# Mutating an antibody Fv against a DUF2624 protein

The target was a DUF2624 domain-containing protein from Bacillaceae. Its binding site was largely helical, with aromatic and aliphatic side chains lying beside a stretch of charged ones.

Target sequence: MKFLQHFINQRVQTITAEELLKYADGLDIPLRRREAEEIAFRLRRRRVDLFDEYQREELLREVADITGEQTARKLQKLLAMFE

Starting Fv: VH: EVQLQQSGAELVKPGASVKLSCTASGFLSYLLAIHWVKQRPEQGLEWIGRIGMFLGSTKYDPKFQGKATITADTSSNTAYLQLSSLTSEDTAVYYCARTRSLDYWGQGTTLTVSS VL: DIVLTQSQKFMSTSVGDRVSVTCKASQNVEDELAWYQQKPGQSPKALIYSTSNRYSGVPDRFTGSGSGTDFTLTISNVQSEDLAEYFCQQYDNYPLTFGGGTKLEIK

Here is the predicted structure of the unmutated complex.
């Protein structure tokens, strides 16, 4: 479990806008290219632990700021499925 | 390494149904969408629809609604294309491809509908 | 549905030449346009996504350009193995749609 979590966190830090768009489309998360570029840019500038509740909430607020509340809620539901 | 492996060629009679398969490999491929594309020499490439492999959500070209049903088995990373009420118009090569930019394609499955 | 028109069905060229395949969309598709190569008897191979980005392993002689409604795939220094049919595809809106294809012959 912690090995997989570490790997996911590393992938998140290096994820590209194109990868974000591909995953978002596959997961029915509405995401525009400009939004994906901004998210990828912000993720690249910091280390995020998606399995730390405080850091996850901070990320979700940033996503809501970029994409709107509806998209952030879909992401929140999906992240809860991987707990 | 990403690979899309499709099921073998099919020869079927008009009025029957057929179910074609496409198994995807690659890390986290179950979070992506699989698309189905029909190719006939005179009609070119036609997008049929796609399925998000994790949630099972589908989208179809309206002209294939009622004809095509796309399903998935997430545990095996396999998508299926079922075609019903087959006619000669369904004779084609059917491809699966990954993501909406269709970055990887399967080898294709030839379907022949003949009496 | 967004219609993609490849106005030339056939093009003939020689090794070493430069050739351009065009694709015109019936409405603005932003940069969400891809190009594929299909050799006889084979499945399509992805060349370009987002108008101008080559996939890994695609030779530098393949370049994509354009925006909005007018797009071009340019093949410089054409090689004999470039004998194929070339398709454009838009992924801006569902349903996804393809151009009619352009067959490139090498003399």
């Amino acid at each position: 479990m912690k090995f997989l979590q570490h790997f996911i966190n590393q992938r998140v830090q290096t994820i590209t806008a194109e990868e974000l768009l591909k995953y978002a489309d596959g997961l029915d998360i509405p995401l525009r290219r400009r939004e994906a570029e901004e998210i990828a840019f912000r993720l690249r500038r910091r280390r995020v632990d998606l399995f730390d509740e405080y850091q996850r909430e901070e990320l979700l607020r940033e996503v809501a700021d970029i994409t709107g509340e509806q998209t952030a809620r879909k992401l929140q539901k999906l992240l809860a499925m991987f707990e | 390494e990403v690979q899309l492996q499709q099921s073998g060629a099919e020869l079927v009679k008009p009025g029957a149904s057929v179910k074609l398969s496409c198994t995807a490999s690659g890390f986290l491929s179950y979070l992506l969408a699989i698309h189905w594309v029909k190719q006939r020499p005179e009609q070119g490439l036609e997008w049929i629809g796609r399925i998000g492999m994790f949630l099972g959500s589908t989208k179809y070209d309206p002209k294939f609604q009622g004809k095509a049903t796309i399903t998935a088995d997430t545990s095996s990373n396999t998508a299926y294309l079922q075609l019903s009420s087959l006619t000669s118009e369904d004779t084609a090569v059917y491809y699966c491809a990954r993501t909406r930019s269709l970055d990887y394609w399967g080898q294709g499955t030839t379907l022949t509908v003949s009496s | 549905d967004i219609v993609l028109t490849q106005s030339q069905k056939f093009m003939s060229t020689s090794v070493g030449d430069r050739v351009s395949v065009t694709c015109k969309a019936s409405q603005n598709v932003e940069d969400e346009l891809a190009w594929y190569q299909q050799k006889p008897g084979q499945s399509p191979k992805a060349l370009i996504y987002s108008t101008s980005n080559r996939y890994s392993g695609v030779p530098d002689r393949f370049t994509g350009s354009g925006s909005g409604t007018d797009f071009t795939l340019t093949i410089s220094n054409v090689q004999s193995e470039d004998l194929a049919e070339y398709f454009c595809q838009q992924y801006d809106n569902y349903p996804l749609t393809f151009g009619g294809g352009t067959k490139l012959e090498i003399k």

All structures and binding effects described here were inferred by computation, and none was observed experimentally. Residues are numbered sequentially along each chain rather than by an antibody scheme. Each round mutated the template, meaning the best design up to that point.

## 1. Heavy-chain L31G and light-chain Y49H

Heavy-chain L31 in CDR-H1 rested against target Y23 and F82, while light-chain Y49, a framework residue, lay against target E18. Together, L31G and Y49H were predicted to diminish binding sharply. The variant could not be placed reliably on the target. Glycine removes a hydrophobic side chain and loosens the backbone, a plausible cost, although the histidine may also have contributed.

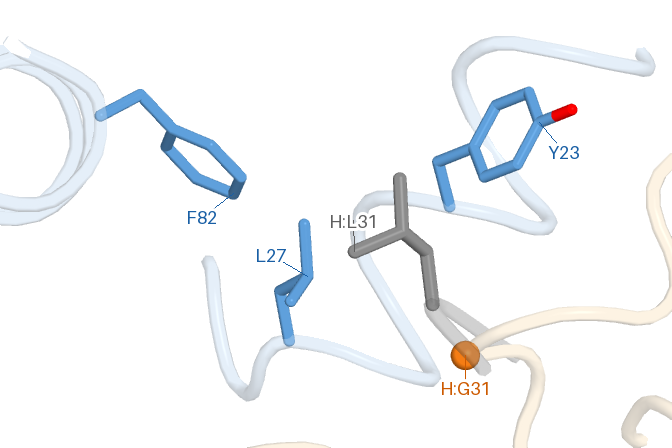
Heavy-chain L31G is overlaid on the template's pose, with the old side chain in gray, the new residue in orange and target Y23, L27 and F82 in blue. Throughout, dashed lines are the polar contacts of just the one model drawn; some don't hold up in repeat predictions, and the text doesn't count them.

## 2. Heavy-chain L31G and light-chain Y49F

Heavy-chain L31G again removed the leucine touching target Y23 and F82, this time with light-chain Y49F beside target E18. This was also a much poorer predicted binder than the template, with no dependable binding geometry. Because phenylalanine preserves the tyrosine ring, suspicion fell on the shared glycine, though it was never tested alone.

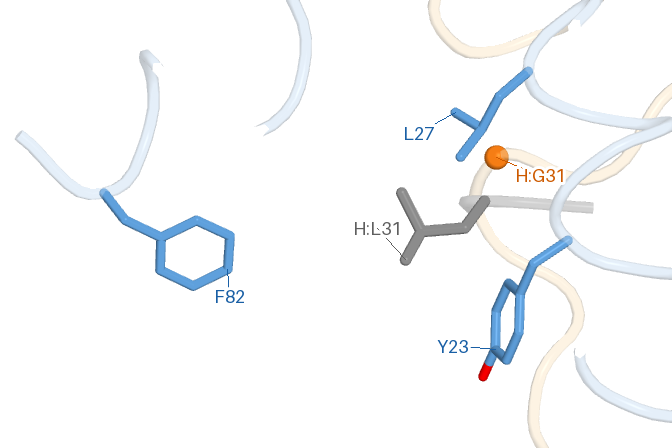
Heavy-chain L31G is shown with target Y23, L27 and F82.

## 3. Heavy-chain F27V

In CDR-H1, heavy-chain F27 contacted target F7. Shrinking it to valine was predicted to boost binding, and the variant became the template. The valine still reached F7, while heavy-chain L28 gained contact with that ring and heavy-chain Y30 met target L4. The smaller side chain may have let the loop settle more closely onto this hydrophobic patch.

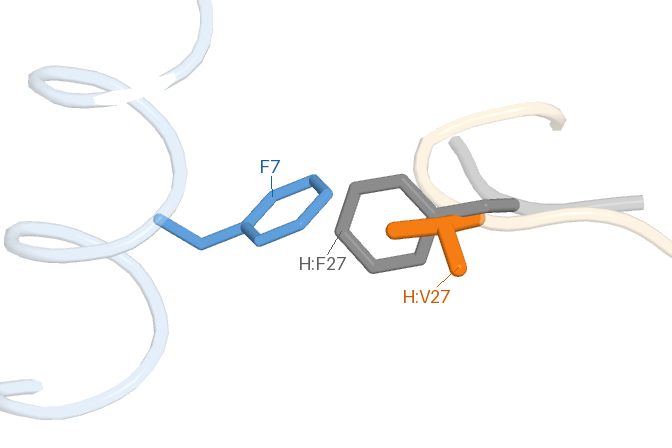
Heavy-chain F27V is shown beside target F7.

## 4. Heavy-chain R50E

Heavy-chain R50 in CDR-H2 formed salt bridges with target D25 and D28 and hydrogen-bonded to the D25 backbone. Reversing its charge with R50E was expected to hurt badly, and the mutation was dropped. No trustworthy complex emerged. Glutamate would face acidic neighbors and could not donate the hydrogen bond, which probably explained the loss.

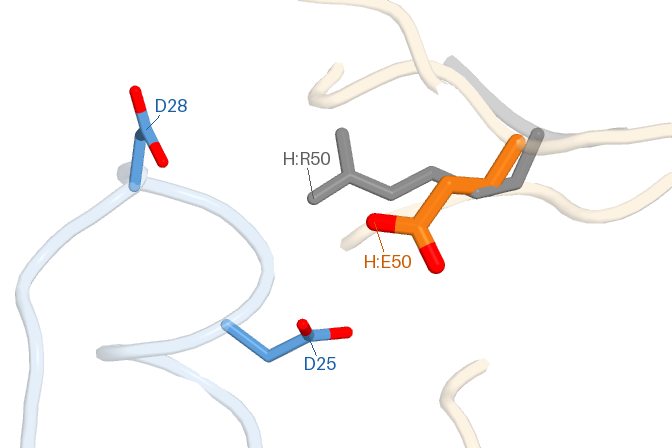
Heavy-chain R50E is shown with target D25 and D28.

## 5. Heavy-chain G52T and F54I

Both mutations lay in CDR-H2, where heavy-chain G52 grazed target G26 and heavy-chain F54 nestled among target L27, L78, M81 and F82. By the model, the double mutant was far less likely to bind, so the template stood. Its placement was uncertain. Threonine might have crowded the close approach to G26, or isoleucine might have fitted the hydrophobic surface poorly.

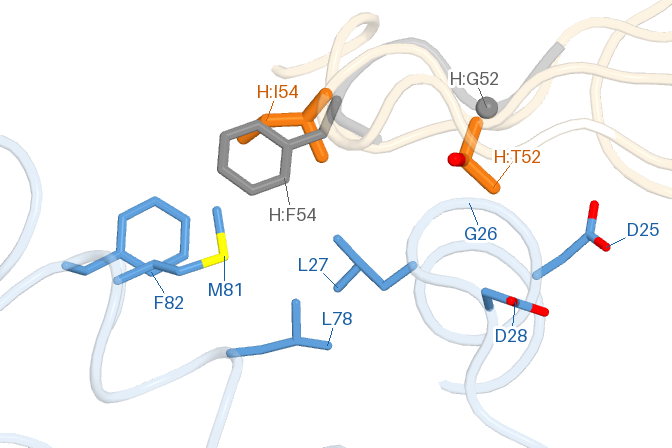
Heavy-chain G52T and F54I appear with target D25, G26, L27, D28, L78, M81 and F82.

## 6. Light-chain S50T

Light-chain S50 in CDR-L2 made only glancing contact with target R33. S50T was predicted to be tolerated, leaving binding about the same, and was not carried forward. The threonine leaned against R33 and hydrogen-bonded to it and to target E18. These added contacts did not explain the flat result, although exposed hydrogen bonds often gain little over those made with water.

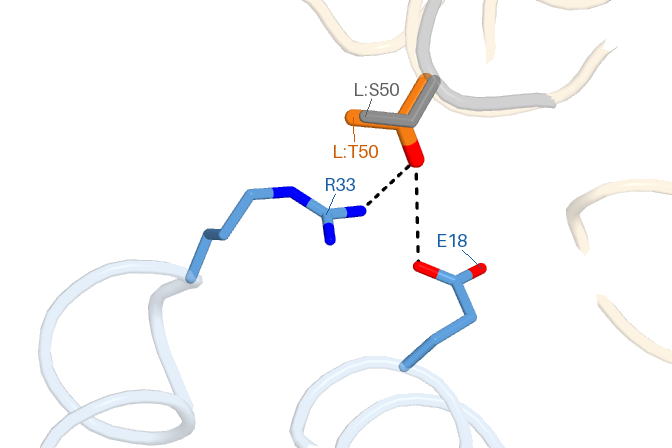
Light-chain S50T is shown with target E18 and R33.

## 7. Heavy-chain S57R and light-chain Y91E

Heavy-chain S57 in CDR-H2 hydrogen-bonded to target D28, and light-chain Y91 in CDR-L3 brushed target E18 and R33. Introducing charges through S57R and Y91E was predicted to be severely damaging, and neither was kept. The bound arrangement was unresolved. Arginine may have been too long to replace the serine's close contact, while glutamate may have been repelled by E18.

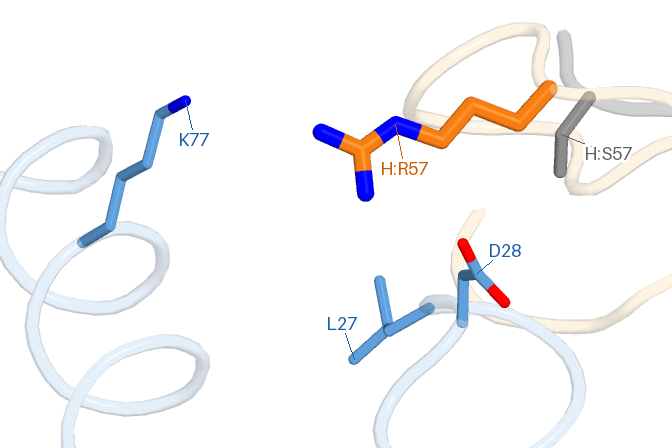
Heavy-chain S57R appears with target L27, D28 and K77.

## 8. Heavy-chain L28E and light-chain Y49H

Heavy-chain L28 in CDR-H1 touched target F7, R11 and Y23, and light-chain Y49 lay against target E18. Combining L28E with Y49H gave a far poorer predicted binder, which was set aside.

The glutamate nevertheless stayed against F7 and Y23, formed a salt bridge with R11 and hydrogen-bonded to Y23, while the histidine still touched E18. Contacts alone did not account for the decline. Stripping water from a carboxylate beside aromatic rings may have cost more than the new bonds repaid, but Y49H could not be excluded.

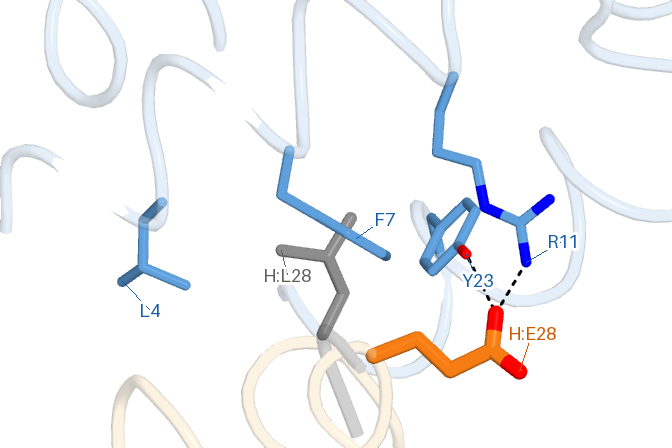
Heavy-chain L28E is shown among target L4, F7, R11 and Y23.

## 9. Heavy-chain L32I and G52K

Heavy-chain L32 in CDR-H1 lay along target K22 and Y23, while heavy-chain G52 just reached target G26. L32I with G52K was predicted to diminish binding greatly, and the template was retained. The model offered no reliable orientation. As in round 5, a side chain replacing the glycine may have lacked room, though altered branching at heavy-chain position 32 could also have mattered.

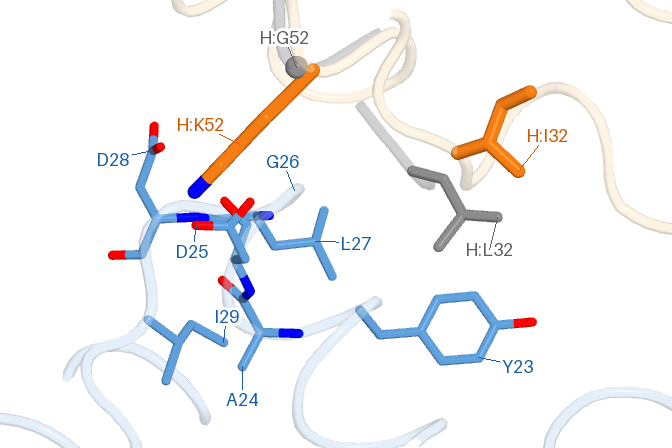
Heavy-chain L32I and G52K are overlaid on the template's pose beside target residues Y23 through I29.

## 10. Heavy-chain Y30F and F54L

Heavy-chain Y30 in CDR-H1 contacted target L4, and heavy-chain F54 contacted target L27, L78, M81 and F82. The variant carrying Y30F and F54L was a better predicted binder and became the template.

Heavy-chain F30 kept L4 and added F82, whereas heavy-chain L54 retained only L27 and M81. Heavy-chain L28 also drew away from target F7 and Y23. Losing the hydroxyl may have suited the ring to this nonpolar patch, letting it take over F82, but the two mutations' contributions were not separated.

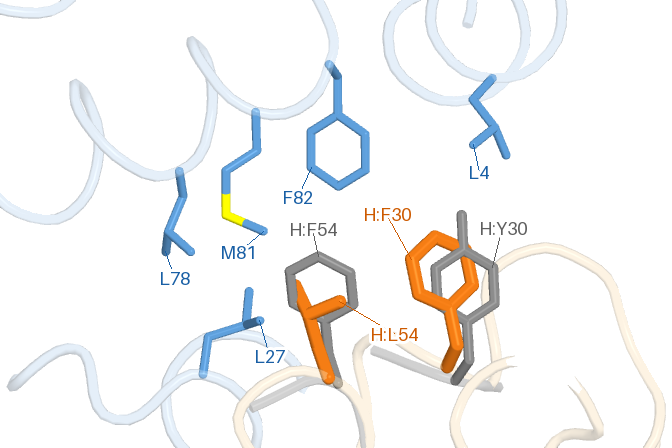
Heavy-chain Y30F and F54L appear with target L4, L27, L78, M81 and F82.

## 11. Heavy-chain R100Y and S101T

In CDR-H3, heavy-chain R100 lay against target D25 but also near the like-charged target R33. Heavy-chain S101 skimmed target E18 and K22. Together, R100Y and S101T were predicted to be advantageous, and both entered the template.

The tyrosine hydrogen-bonded to E18 and spread across target L21, K22 and D25, while the threonine touched K22 and hydrogen-bonded to it. Heavy-chain L28 regained target Y23, heavy-chain L31 reached target L27, and heavy-chain R98 no longer sat close to K22. In exchange, heavy-chain R50 lost its bridge to target D28, and heavy-chain L55 left target L78. Reduced repulsion and fuller packing plausibly explained the pair's benefit.

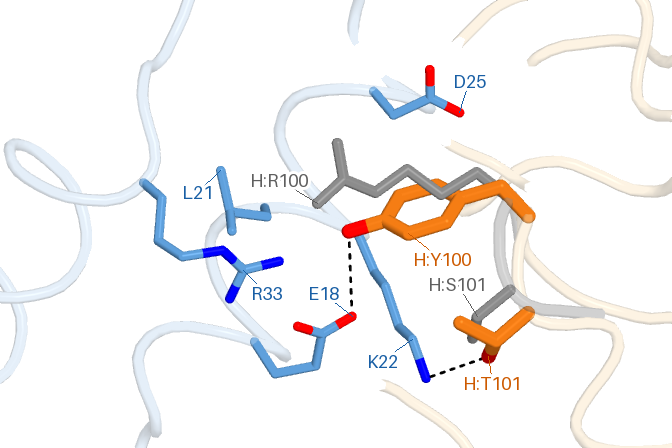
Heavy-chain R100Y and S101T appear with target E18, L21, K22, D25 and R33.

## 12. Heavy-chain L28T and L54I

Heavy-chain L28 now touched target R11 and Y23, and heavy-chain L54 touched target L27 and M81. Replacing them with threonine and isoleucine was expected to hurt greatly, so both leucines stayed. No convincing docked structure resulted. Both replacements branch next to the backbone and may have lacked leucine's shape or reach.

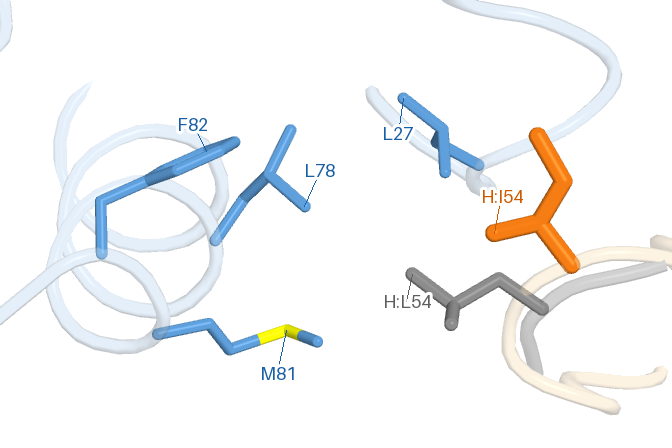
Heavy-chain L54I is shown with target L27, L78, M81 and F82.

## 13. Heavy-chain L28D and L31W

These CDR-H1 mutations replaced heavy-chain L28, against target R11 and Y23, and heavy-chain L31, against target Y23 and L27. The variant was much less likely to bind, by the model, and was discarded.

The aspartate formed a salt bridge with R11 and both touched and hydrogen-bonded to Y23. The tryptophan spanned target F7, I8, Y23, L27 and F82, while heavy-chain L54 lost target M81. The richer contacts did not explain the outcome. Partial burial of the acid, or displacement of the neighboring loop by tryptophan, might have outweighed them.

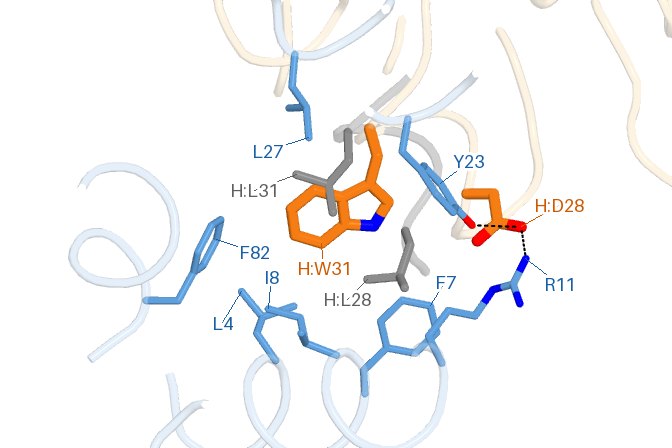
Heavy-chain L28D and L31W appear with target L4, F7, I8, R11, Y23, L27 and F82.

## 14. Heavy-chain A33L

Heavy-chain A33 in CDR-H1 sat in light contact with target D25 and G26. Enlarging it to leucine was predicted to be highly damaging, and alanine was retained. The variant had no well-defined pose. The sparse original contact probably reflected a tight space that could not accept a larger side chain.

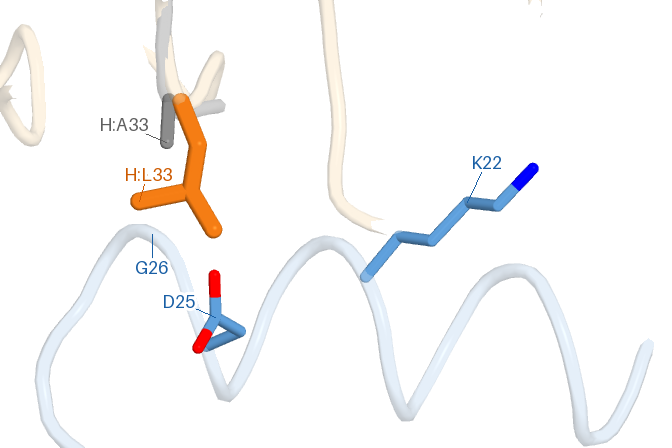
Heavy-chain A33L is overlaid on the template's pose with target K22, D25 and G26.

## 15. Heavy-chain Y100F

Heavy-chain Y100 hydrogen-bonded to target E18 and covered target L21, K22 and D25. Removing its hydroxyl left predicted binding essentially unchanged, and the template kept tyrosine. Phenylalanine lost the hydrogen bond but preserved the packing, and light-chain Y94 gained packing against D25. The ring therefore seemed to matter more than the hydroxyl.

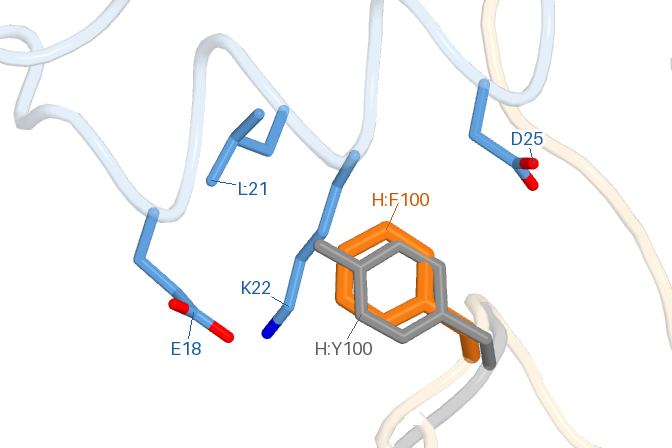
Heavy-chain Y100F is shown with target E18, L21, K22 and D25.

## 16. Heavy-chain L31E and S57G

Heavy-chain L31 rested on target Y23 and L27, and heavy-chain S57 hydrogen-bonded to target D28. L31E with S57G produced a much poorer predicted binder, leaving the template as it was. Its position on the target remained uncertain. The pair would put a charge against a hydrophobic surface and remove a hydrogen-bonding hydroxyl, either of which could have been costly.

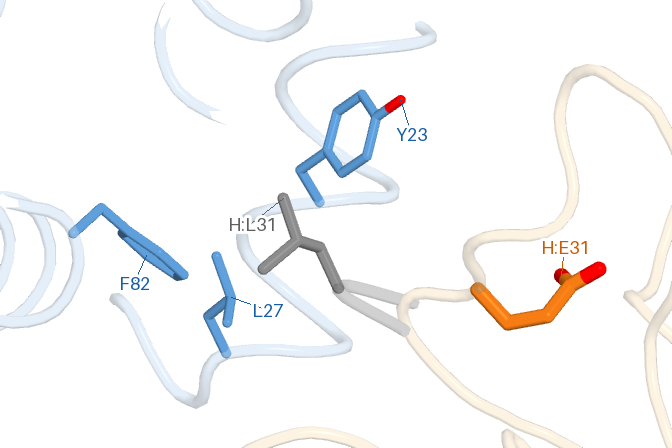
Heavy-chain L31E is overlaid on the template's pose with target Y23, L27 and F82.

## 17. Heavy-chain L32M and L54I

Heavy-chain L32 contacted target K22 and Y23, while heavy-chain L54 contacted target L27 and M81. Swapping them for methionine and isoleucine was predicted to diminish binding steeply, and neither mutation was adopted.

Methionine preserved its predecessor's contacts, but isoleucine lost M81. Heavy-chain L55 shifted from target L27 to D28, heavy-chain L28 reached target I8, and heavy-chain R50 recovered its bridge to D28. Poorer hydrophobic packing by CDR-H2 was a possible cause. Every variant with isoleucine at heavy-chain position 54 had fared badly, though always alongside another mutation.

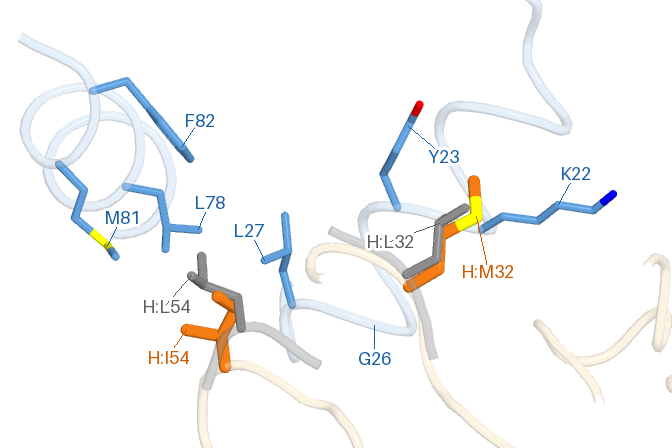
Heavy-chain L32M and L54I appear with target K22, Y23, G26, L27, L78, M81 and F82.

## 18. Heavy-chain V27F and L32W

V27F restored the original ring where heavy-chain V27 touched target F7, and L32W enlarged the heavy-chain leucine lying along target K22 and Y23. The combination was expected to hurt severely and was not kept.

Neither aromatic residue held a consistent contact with the target. Heavy-chain L28, F30 and L54 also lost target R11, L4 and M81, respectively. The added bulk may have lifted CDR-H1 away, consistent with the preference for valine in round 3.

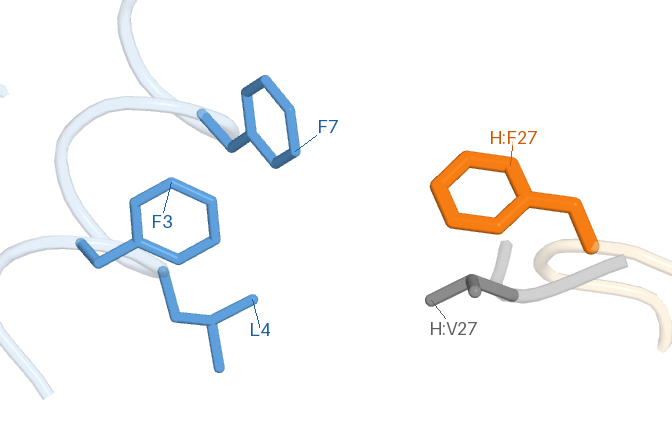
Heavy-chain V27F is shown with target F3, L4 and F7.

## The final design and what the predictions favored

The best design was the template from round 11, carrying heavy-chain F27V, Y30F, F54L, R100Y and S101T with an unchanged light chain. It was a far better predicted binder than the starting Fv, and its interface was modelled with confidence.

Final Fv: VH: EVQLQQSGAELVKPGASVKLSCTASGVLSFLLAIHWVKQRPEQGLEWIGRIGMLLGSTKYDPKFQGKATITADTSSNTAYLQLSSLTSEDTAVYYCARTYTLDYWGQGTTLTVSS VL: DIVLTQSQKFMSTSVGDRVSVTCKASQNVEDELAWYQQKPGQSPKALIYSTSNRYSGVPDRFTGSGSGTDFTLTISNVQSEDLAEYFCQQYDNYPLTFGGGTKLEIK

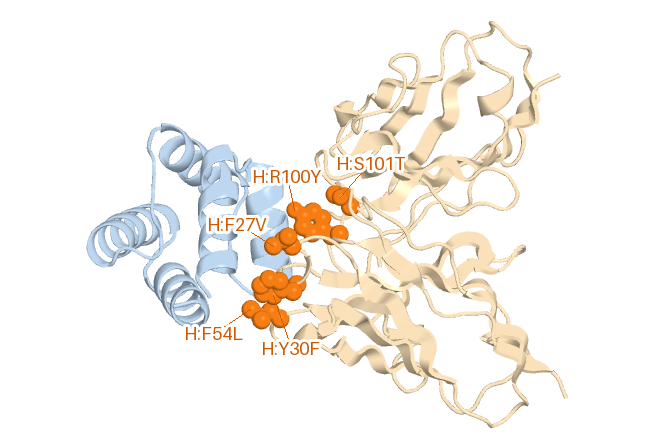
The whole final complex is shown with the target in pale blue, the binder in pale orange and side chains that differ from the start as orange spheres.

The predictions favored closely fitted nonpolar side chains over target L4, F7, Y23, L27, M81 and F82. On the heavy chain, this meant valine at 27, phenylalanine at 30 and leucines at 28, 31, 32, 54 and 55. Of the retained mutations, only F27V was assessed alone.

Along the charged stretch, they favored heavy-chain R50 against target D25 and an aromatic ring, tyrosine or phenylalanine, at heavy-chain position 100. Heavy-chain T99, T101 and D103 engaged target K22, and heavy-chain S57 offered a hydroxyl to target D28. Light-chain Y49 and Y94 met target E18 and D25.

The predictions argued most directly against an acid at heavy-chain position 50 and added bulk at 33. Paired mutations also cautioned, less certainly, against acids at heavy-chain 28 or 31, glycine at 31, tryptophan at 31 or 32, replacement of G52, and isoleucine at 54. Overall, they favored matching the surface's shape and avoiding like charges over simply adding hydrogen bonds or salt bridges.